# Minibinder variants against a bacterial DUF4911 domain-containing protein

A tryptophan at the end of a helix was the landmark of this site on a bacterial DUF4911 domain-containing protein. A 69-residue minibinder faced it and the surrounding surface, mainly through two helices. All structures here were computed, so every binding effect is a prediction rather than a measurement.

Target sequence: MKKSYEFLIQSKREDIDFINKIVEAYEGAGVVRTLDPIKGIISVISTDDFKDFMRDVLVDLGKKWVDLEIIEEGAWKGTL

Starting binder: SNKSDQEVLLIIVEILKKAGLPREILFRVITRGSSDVGAKNESEETRKKLERYYKEAKELAKEYKKANQ

The predicted pose of the binder on its target:
């Protein structure tokens, strides 16, 4: 059974849609959830299999495209 | 200008997604964004396909930037 892995992210409200679309382009590597659309807080849910790939994606986004800080990462807590 | 560059990248990503390219190739295009498309480890068919779609994506990106000056 795959374990889910979460990245908690601080970005800007205006960048959320861009982040969503980039993550979506990597079909199956992660799903984006917006936790606070005004403050720009989002969650990217990946898996143990794709967490290293997804981390590379998020780091590159933060270097080149948007304000993005990974606040915290780890095994997903399961709050549906 | 940064917003315009984001929109250009999304256009390129959409074209490459429609071409059915694997996520590793998409990652290389997004992170390197250059003539390195068609890297050495790909089959010749994949390289030619990627080069063609990358050229088409660049043309669309130029039109987008002109429209938003």
């Amino acid at each position: 059974m795959k374990k889910s892995y979460e990245f908690l992210i601080q970005s800007k409200r205006e960048d959320i849609d861009f982040i969503n679309k980039i993550v979506e382009a990597y079909e199956g590597a992660g799903v984006v959830r917006t936790l606070d659309p005004i403050k720009g807080i989002i969650s990217v849910i990946s898996t143990d299999d794709f967490k290293d790939f997804m981390r590379d994606v998020l780091v590159d986004l933060g270097k080149k495209w948007v304000d993005l800080e990974i606040i915290e990462e780890g095994a997903w807590k399961g709050t549906l | 200008s940064n917003k315009s560059d984001q929109e250009v990248l999304l256009i390129i990503v959409e074209i490459l997604k429609k071409a059915g390219l694997p996520r590793e190739i998409l990652f290389r295009v997004i992170t390197r964004g250059s003539s390195d498309v068609g890297a050495k480890n790909e089959s010749e068919e994949t390289r030619k396909k990627l080069e063609r779609y990358y050229k088409e994506a660049k043309e669309l990106a130029k039109e987008y930037k002109k429209a938003n000056q």

On the binder's first helix, Gln6, Leu9 and Leu10 gathered around target Phe18, with Leu9 also reaching the tryptophan, Trp65. On its second helix, Arg23, Leu26, Phe27 and Ile30 lay against target Tyr26. Each design was made from, and compared with, the best one so far, called the parent sequence.

## The helices beside target Trp65

For G33V+S34L, the takeaway was a large improvement in predicted binding. Neither original residue had held a steady contact. Binder Leu34 now packed against target Asp60, Leu61 and Trp65 and made a backbone hydrogen bond to Trp65, which Val33 only grazed. Binder Thr31 gained hydrogen bonds to target Tyr26, while binder Arg23 lost its aromatic packing partners. Leucine's added nonpolar surface offered a plausible explanation, but neither mutation was tested alone. Both were carried forward.

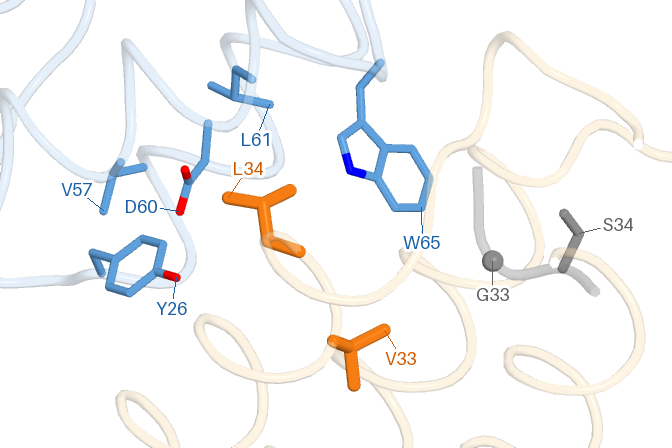
G33V+S34L near target Tyr26, Leu61 and Trp65, with the old binder laid onto the new pose, old side chains in gray, new ones in orange and target residues in blue. Here and below, any dashes link polar atoms that lie close in one sampled model; the description keeps to bonds found in a majority of the models.

The D5P design was expected to bind more tightly than the parent sequence. Proline, like the aspartate before it, only brushed target Trp65, but binder Ala39 and Lys40 gained hydrogen bonds to the backbone of target Lys64 and Val66, respectively. Proline often suits the first turn of a helix and may have steadied this one. The mutation was kept.

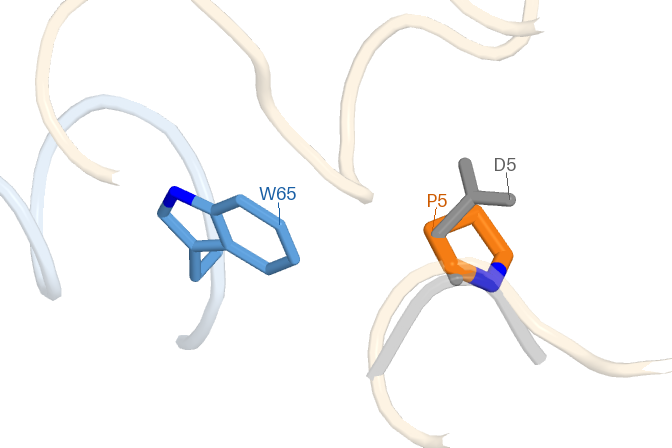
D5P beside target Trp65.

For Q6L+L9W, the predicted binding verdict was strongly unfavorable. Binder Leu6 still touched target Phe18 but could not make glutamine's hydrogen bond to the Trp65 backbone. Binder Trp9 left target Phe18 and Trp65 for Ala25 and Tyr26, and binder Leu10 lost target Phe18 and Ile22. Together, the mutations seemed to disturb the fit of the whole hydrophobic cluster.

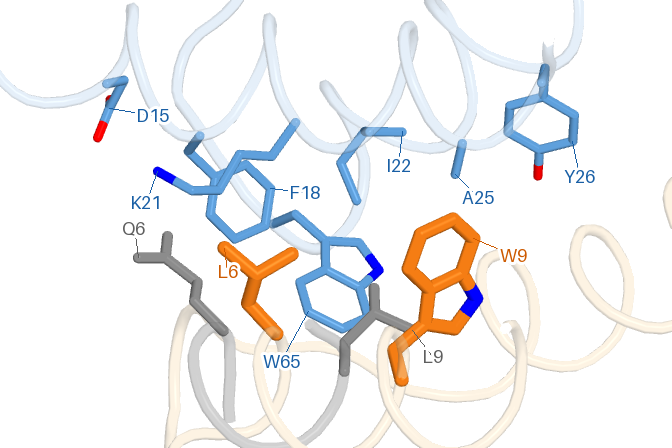
Q6L+L9W among target Phe18, Ile22, Tyr26 and Trp65.

## The target's Tyr26 face and Lys64 edge

In silico, the affinity of the I30M design declined relative to the parent sequence. Methionine kept isoleucine's contact with target Tyr26 and added Ala25, so the contacts alone did not explain the decline. A flexible, unbranched side chain may have cost more to hold in place.

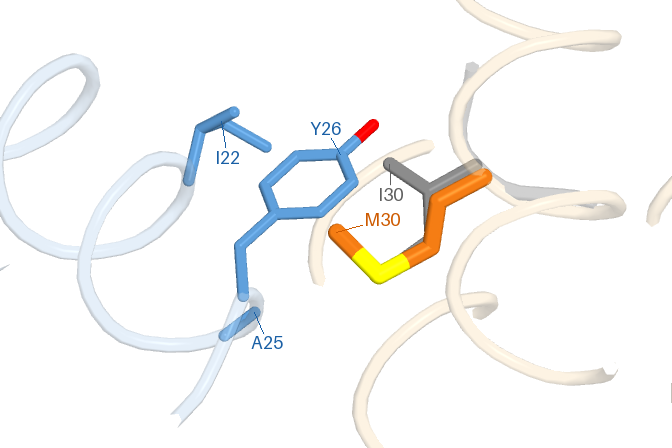
I30M beside target Ile22, Ala25 and Tyr26.

The modeled affinity conferred by G38P+A39P trailed that of the parent sequence. In the binder's loop, Pro38 packed against target Lys64, which glycine had only skimmed, and Pro39 touched both Lys64 and Trp65. However, the backbone hydrogen bond between binder Ala39 and target Lys64 disappeared. Proline lacks an amide hydrogen and restricts the backbone, and either property could have mattered.

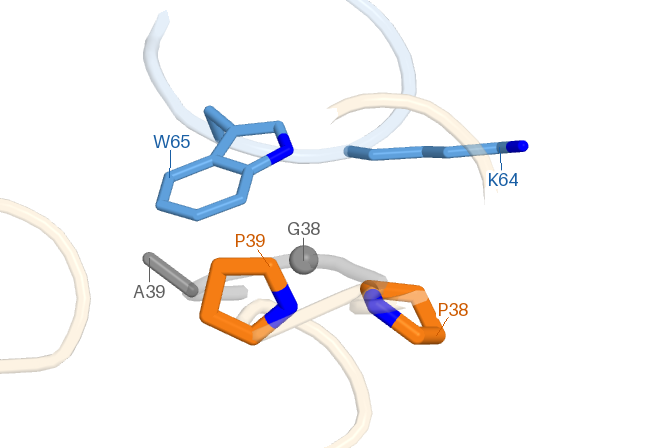
G38P+A39P beside target Lys64 and Trp65.

In this model, T31A+V33W appeared to leave the binder much worse at binding. Binder Ala31 kept the backbone hydrogen bond to target Tyr26 and touched Phe53, but lacked the hydroxyl for threonine's side-chain bond. Binder Trp33 found no steady partner, whereas valine had brushed target Trp65. The missing hydroxyl was a reasonable suspect, though this pair could not separate the two effects.

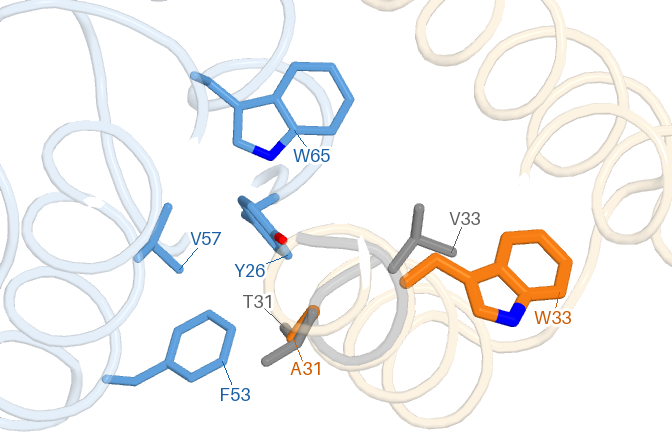
T31A+V33W with target Tyr26, Phe53, Val57 and Trp65.

## Along the target helix from Phe18 to Ala25

The takeaway for V13E was a sharp deterioration in predicted binding. Valine had made only glancing contact with target Ala25, and the glutamate design could not be placed reliably on the target. A charge beside this largely nonpolar patch may have been costly, but there were no dependable contacts to support that reading.

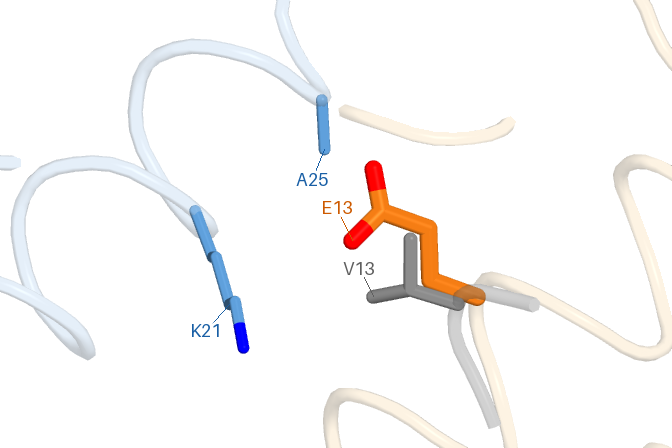
V13E near target Lys21 and Ala25, with the variant laid onto the earlier design's pose.

The L10W+I30V design was predicted to bind far less tightly than the parent sequence. Binder Leu10 had spanned target Phe18, Lys21 and Ile22, whereas tryptophan retained only Lys21. Binder Val30 stayed against target Tyr26, as isoleucine had. The contacts suggested that the broad indole ring fitted poorly in leucine's place, although both mutations were present.

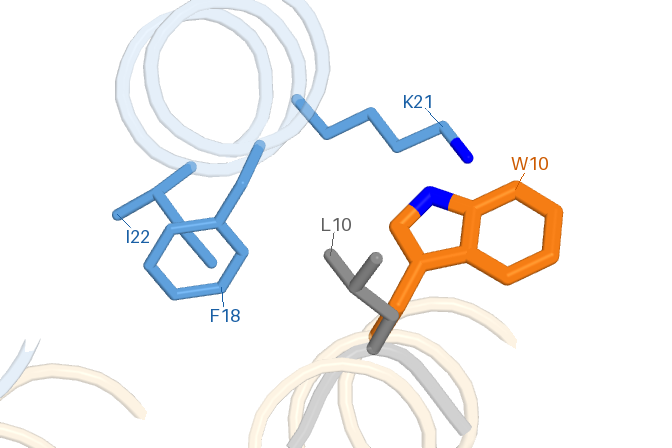
L10W beside target Phe18, Lys21 and Ile22.

On I30P, the computed binding verdict was heavily unfavorable. Isoleucine had rested against target Tyr26, but with proline no trustworthy bound arrangement emerged. Within a helix, proline removes a backbone hydrogen bond and tends to introduce a kink, which probably disrupted this part of the binder's second helix.

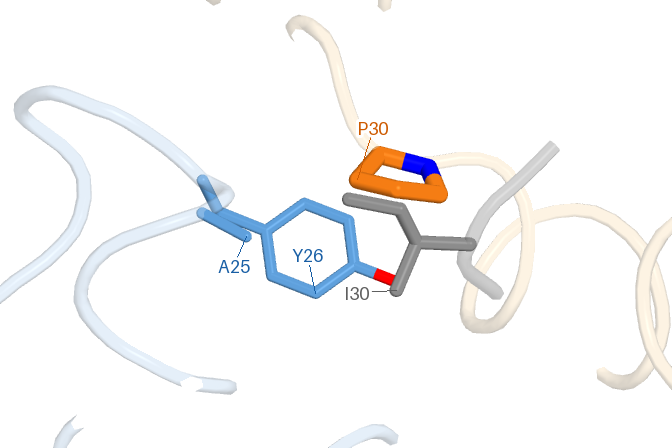
I30P with target Ala25 and Tyr26.

In silico, affinity with Q6W fell far below that of the parent sequence. Binder Gln6 had touched target Phe18 and Trp65 and hydrogen-bonded to the Trp65 backbone. The new tryptophan lay against target Phe18 and Lys21 instead. Its fused rings may have been too large to sit where glutamine had linked the two target helices.

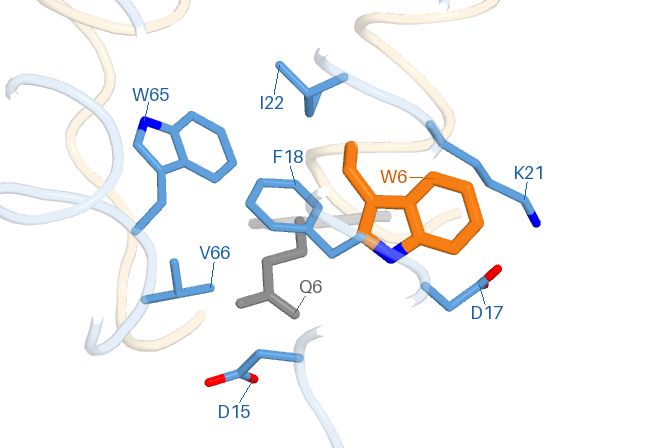
Q6W among target Phe18, Lys21, Ile22 and Trp65.

## Around target Lys64 and Trp65

The predicted affinity conferred by G38D exceeded that of the parent sequence. Glycine had lightly touched target Lys64 and Trp65, and aspartate only grazed Lys64, while binder Val33 settled against target Trp65. A negative charge near the lysine or a shift in loop shape might have helped, though no salt bridge appeared at this position. G38D joined the parent sequence.

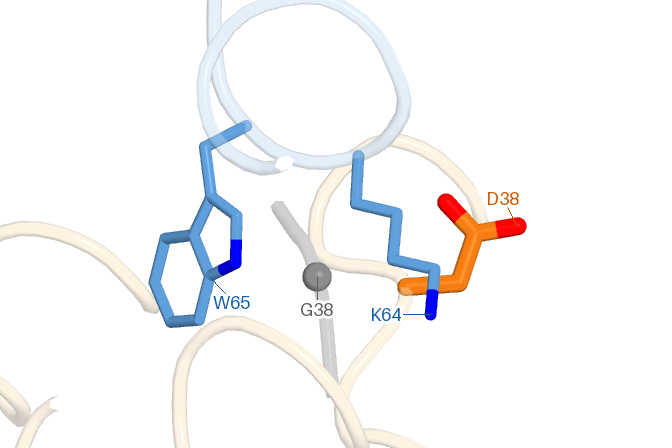
G38D beside target Lys64 and Trp65.

As modeled, L34P+D38P left the binder far worse at binding. Binder Pro34 gave up leucine's packing against target Tyr26, Leu61 and Trp65, along with the backbone hydrogen bond to Trp65, and merely skimmed Lys64. Binder position 38 remained a marginal contact, and Thr31 lost its bonds to target Tyr26. Lost packing and a distorted helix were likely causes, with each proline's share unresolved.

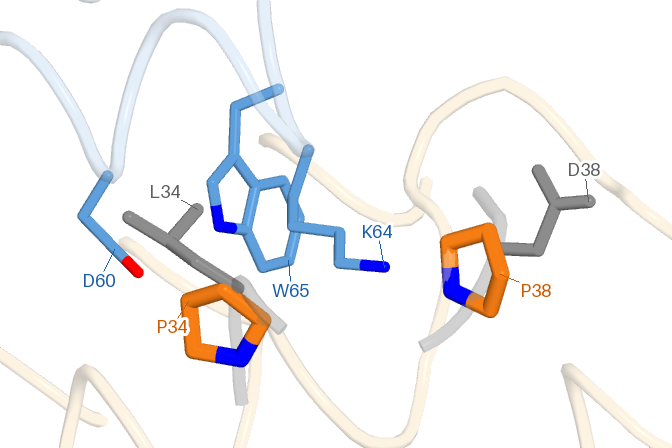
L34P+D38P near target Asp60, Lys64 and Trp65, with the old binder laid onto the new pose.

The L9W design was expected to bind less tightly than the parent sequence. Tryptophan preserved leucine's contacts with target Phe18, Ile22 and Trp65 and also reached Ala25. No lost contact accounted for the result, so the larger ring may have crowded a space that leucine already filled.

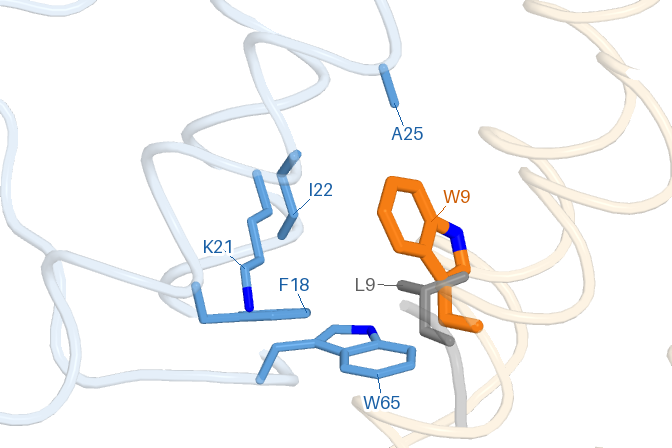
L9W among target Phe18, Ile22, Ala25 and Trp65.

## The binder's second helix over target Tyr26

For I30V, the predicted binding verdict was neutral, and the parent sequence stayed unchanged. Valine maintained the packing against target Tyr26, suggesting that either of these beta-branched side chains suited the position. This also pointed to L10W as the likely source of the earlier L10W+I30V loss, although the parent sequence had since acquired Asp38.

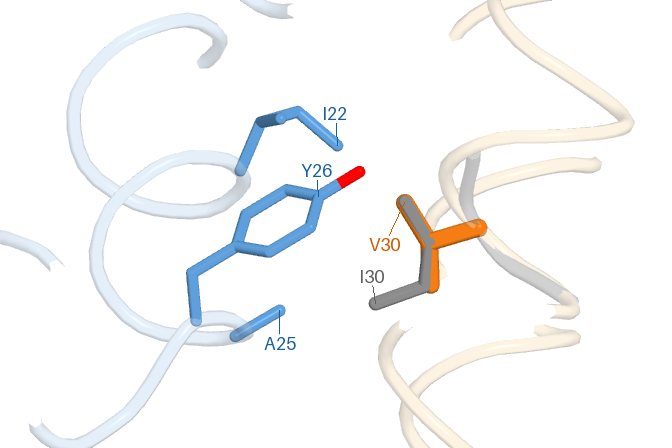
I30V beside target Ile22, Ala25 and Tyr26.

In silico, the affinity of F27R+S35R was on par with the parent sequence. Binder Arg27 kept phenylalanine's packing against target Tyr26 and hydrogen-bonded to the Glu27 backbone. Binder Arg35 kept serine's backbone bond to target Lys64 and added a salt bridge with Asp60. Meanwhile, binder Arg23 lost its bond to target Glu27, and binder Gln6 switched its bond from target Trp65 to Asp15. Gains and losses may have canceled, and neither mutation was kept.

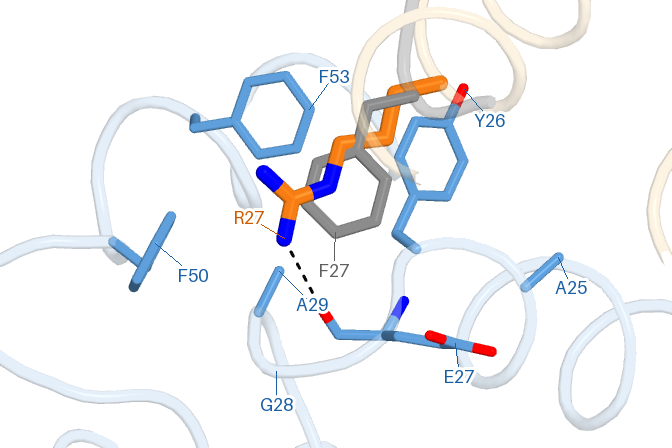
F27R near target Tyr26, Glu27 and Phe53.

The computed affinity conferred by T31V trailed that of the parent sequence by a wide margin. Valine resembles threonine in shape but carries a methyl in place of the hydroxyl. It touched target Phe53 and lost the side-chain and backbone hydrogen bonds to Tyr26, from which binder Ile30 also withdrew. Consistent with the earlier alanine-containing design, this suggested that the hydroxyl helped position the helix.

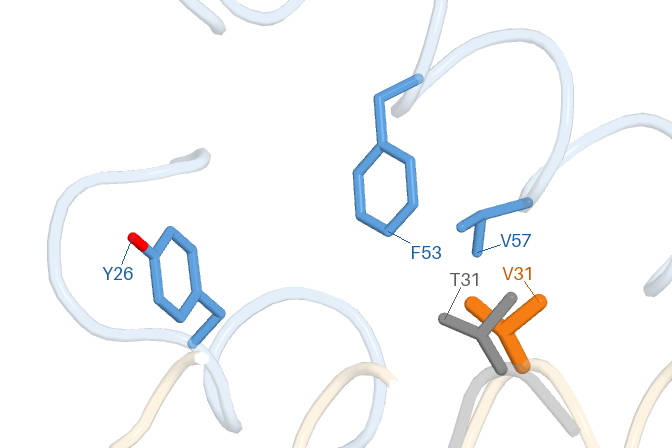
T31V beside target Tyr26, Phe53 and Val57.

## The target's Phe18 and Leu61 patches

In this model, Q6M+L9M appeared to leave the binder no better or worse at binding, and the pair was not retained. Binder Met9 reproduced leucine's contacts with target Phe18, Ile22 and Trp65. Binder Met6 stayed against target Phe18 without glutamine's hydrogen bond to the Trp65 backbone. That bond therefore seemed dispensable, at least when flexible nonpolar side chains preserved the local packing.

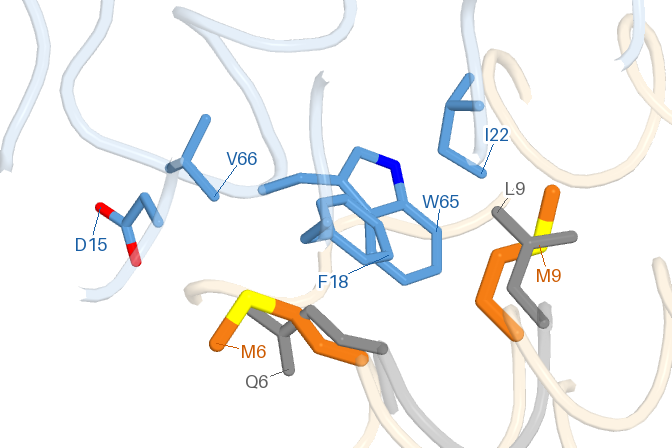
Q6M+L9M among target Phe18, Ile22 and Trp65.

The takeaway for Q6Y was that predicted binding held steady. Tyrosine kept the contact with target Phe18 and the bond to the Trp65 backbone, and added packing against Trp65. That gain was perhaps offset as binder Leu9 lost target Phe18 and binder Leu10 lost target Ile22. The parent sequence kept its glutamine.

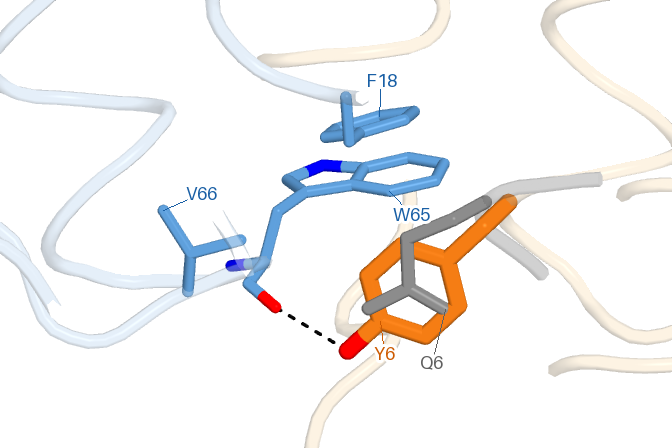
Q6Y beside target Phe18, Trp65 and Val66.

The L34Y design was predicted to bind much less tightly than the parent sequence. Tyrosine retained leucine's contacts, reached target Val57 and Asp60, and hydrogen-bonded to Tyr26. Yet binder Thr31 lost its backbone bond to target Tyr26, and binder Phe27 and Lys40 lost some packing. The longer ring may have made its new contacts by pushing the rest of the binder out of position.

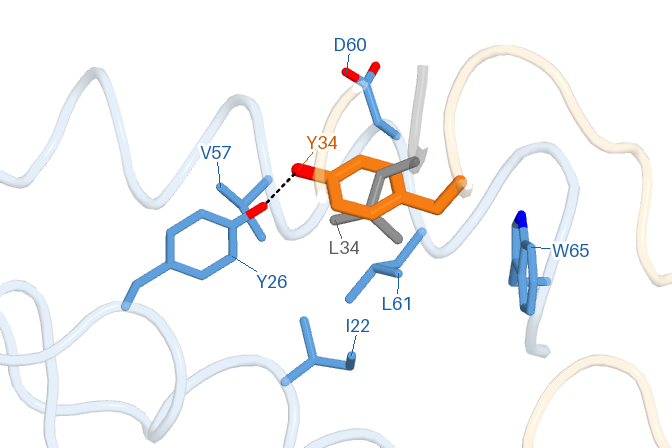
L34Y among target Tyr26, Val57, Asp60, Leu61 and Trp65.

## The interface as a whole

The best design carried D5P+G33V+S34L+G38D. Its predicted binding was far better than that of the starting binder, and its interface was modeled with confidence.

Final binder: SNKSPQEVLLIIVEILKKAGLPREILFRVITRVLSDVDAKNESEETRKKLERYYKEAKELAKEYKKANQ

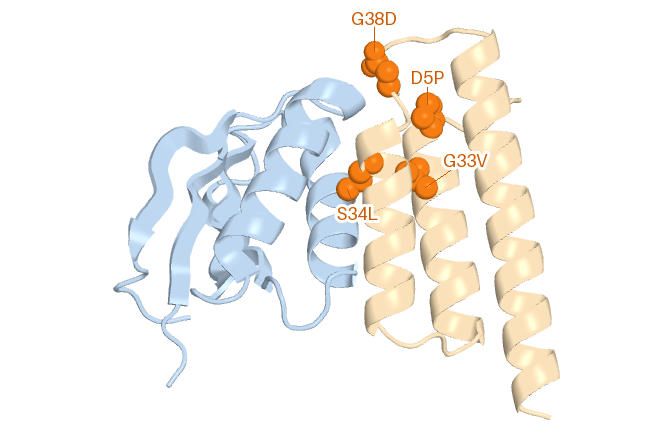
The whole final complex, with the target in pale blue, the binder in pale orange and the side chains that differ from the start as orange spheres.

The predictions favored moderately sized aliphatic side chains against the target's aromatic residues. Binder Leu9 and Leu10 covered target Phe18 and Ile22, isoleucine or valine at position 30 met target Tyr26, and binder Leu34, introduced together with Val33, spanned target Tyr26, Leu61 and Trp65. At binder position 31, they favored threonine, whose hydroxyl bonded to target Tyr26.

At the edges, the models preferred binder Pro5 near the start of the first helix and Asp38 in the loop, with Ala39 and Lys40 bonded to the backbone of target Lys64 and binder Lys40 paired with target Asp67. Binder position 6 accepted glutamine, tyrosine or, alongside Met9, methionine, and positions 27 and 35 jointly tolerated arginine.

The predictions argued against tryptophan at binder positions 6, 9 and probably 10, glutamate at 13, methionine or proline at 30, valine at 31, tyrosine at 34, and the proline pairs at 34 and 38 or 38 and 39. Overall, they favored preserving the fit around target Phe18, Tyr26 and Trp65 over adding contacts with larger side chains.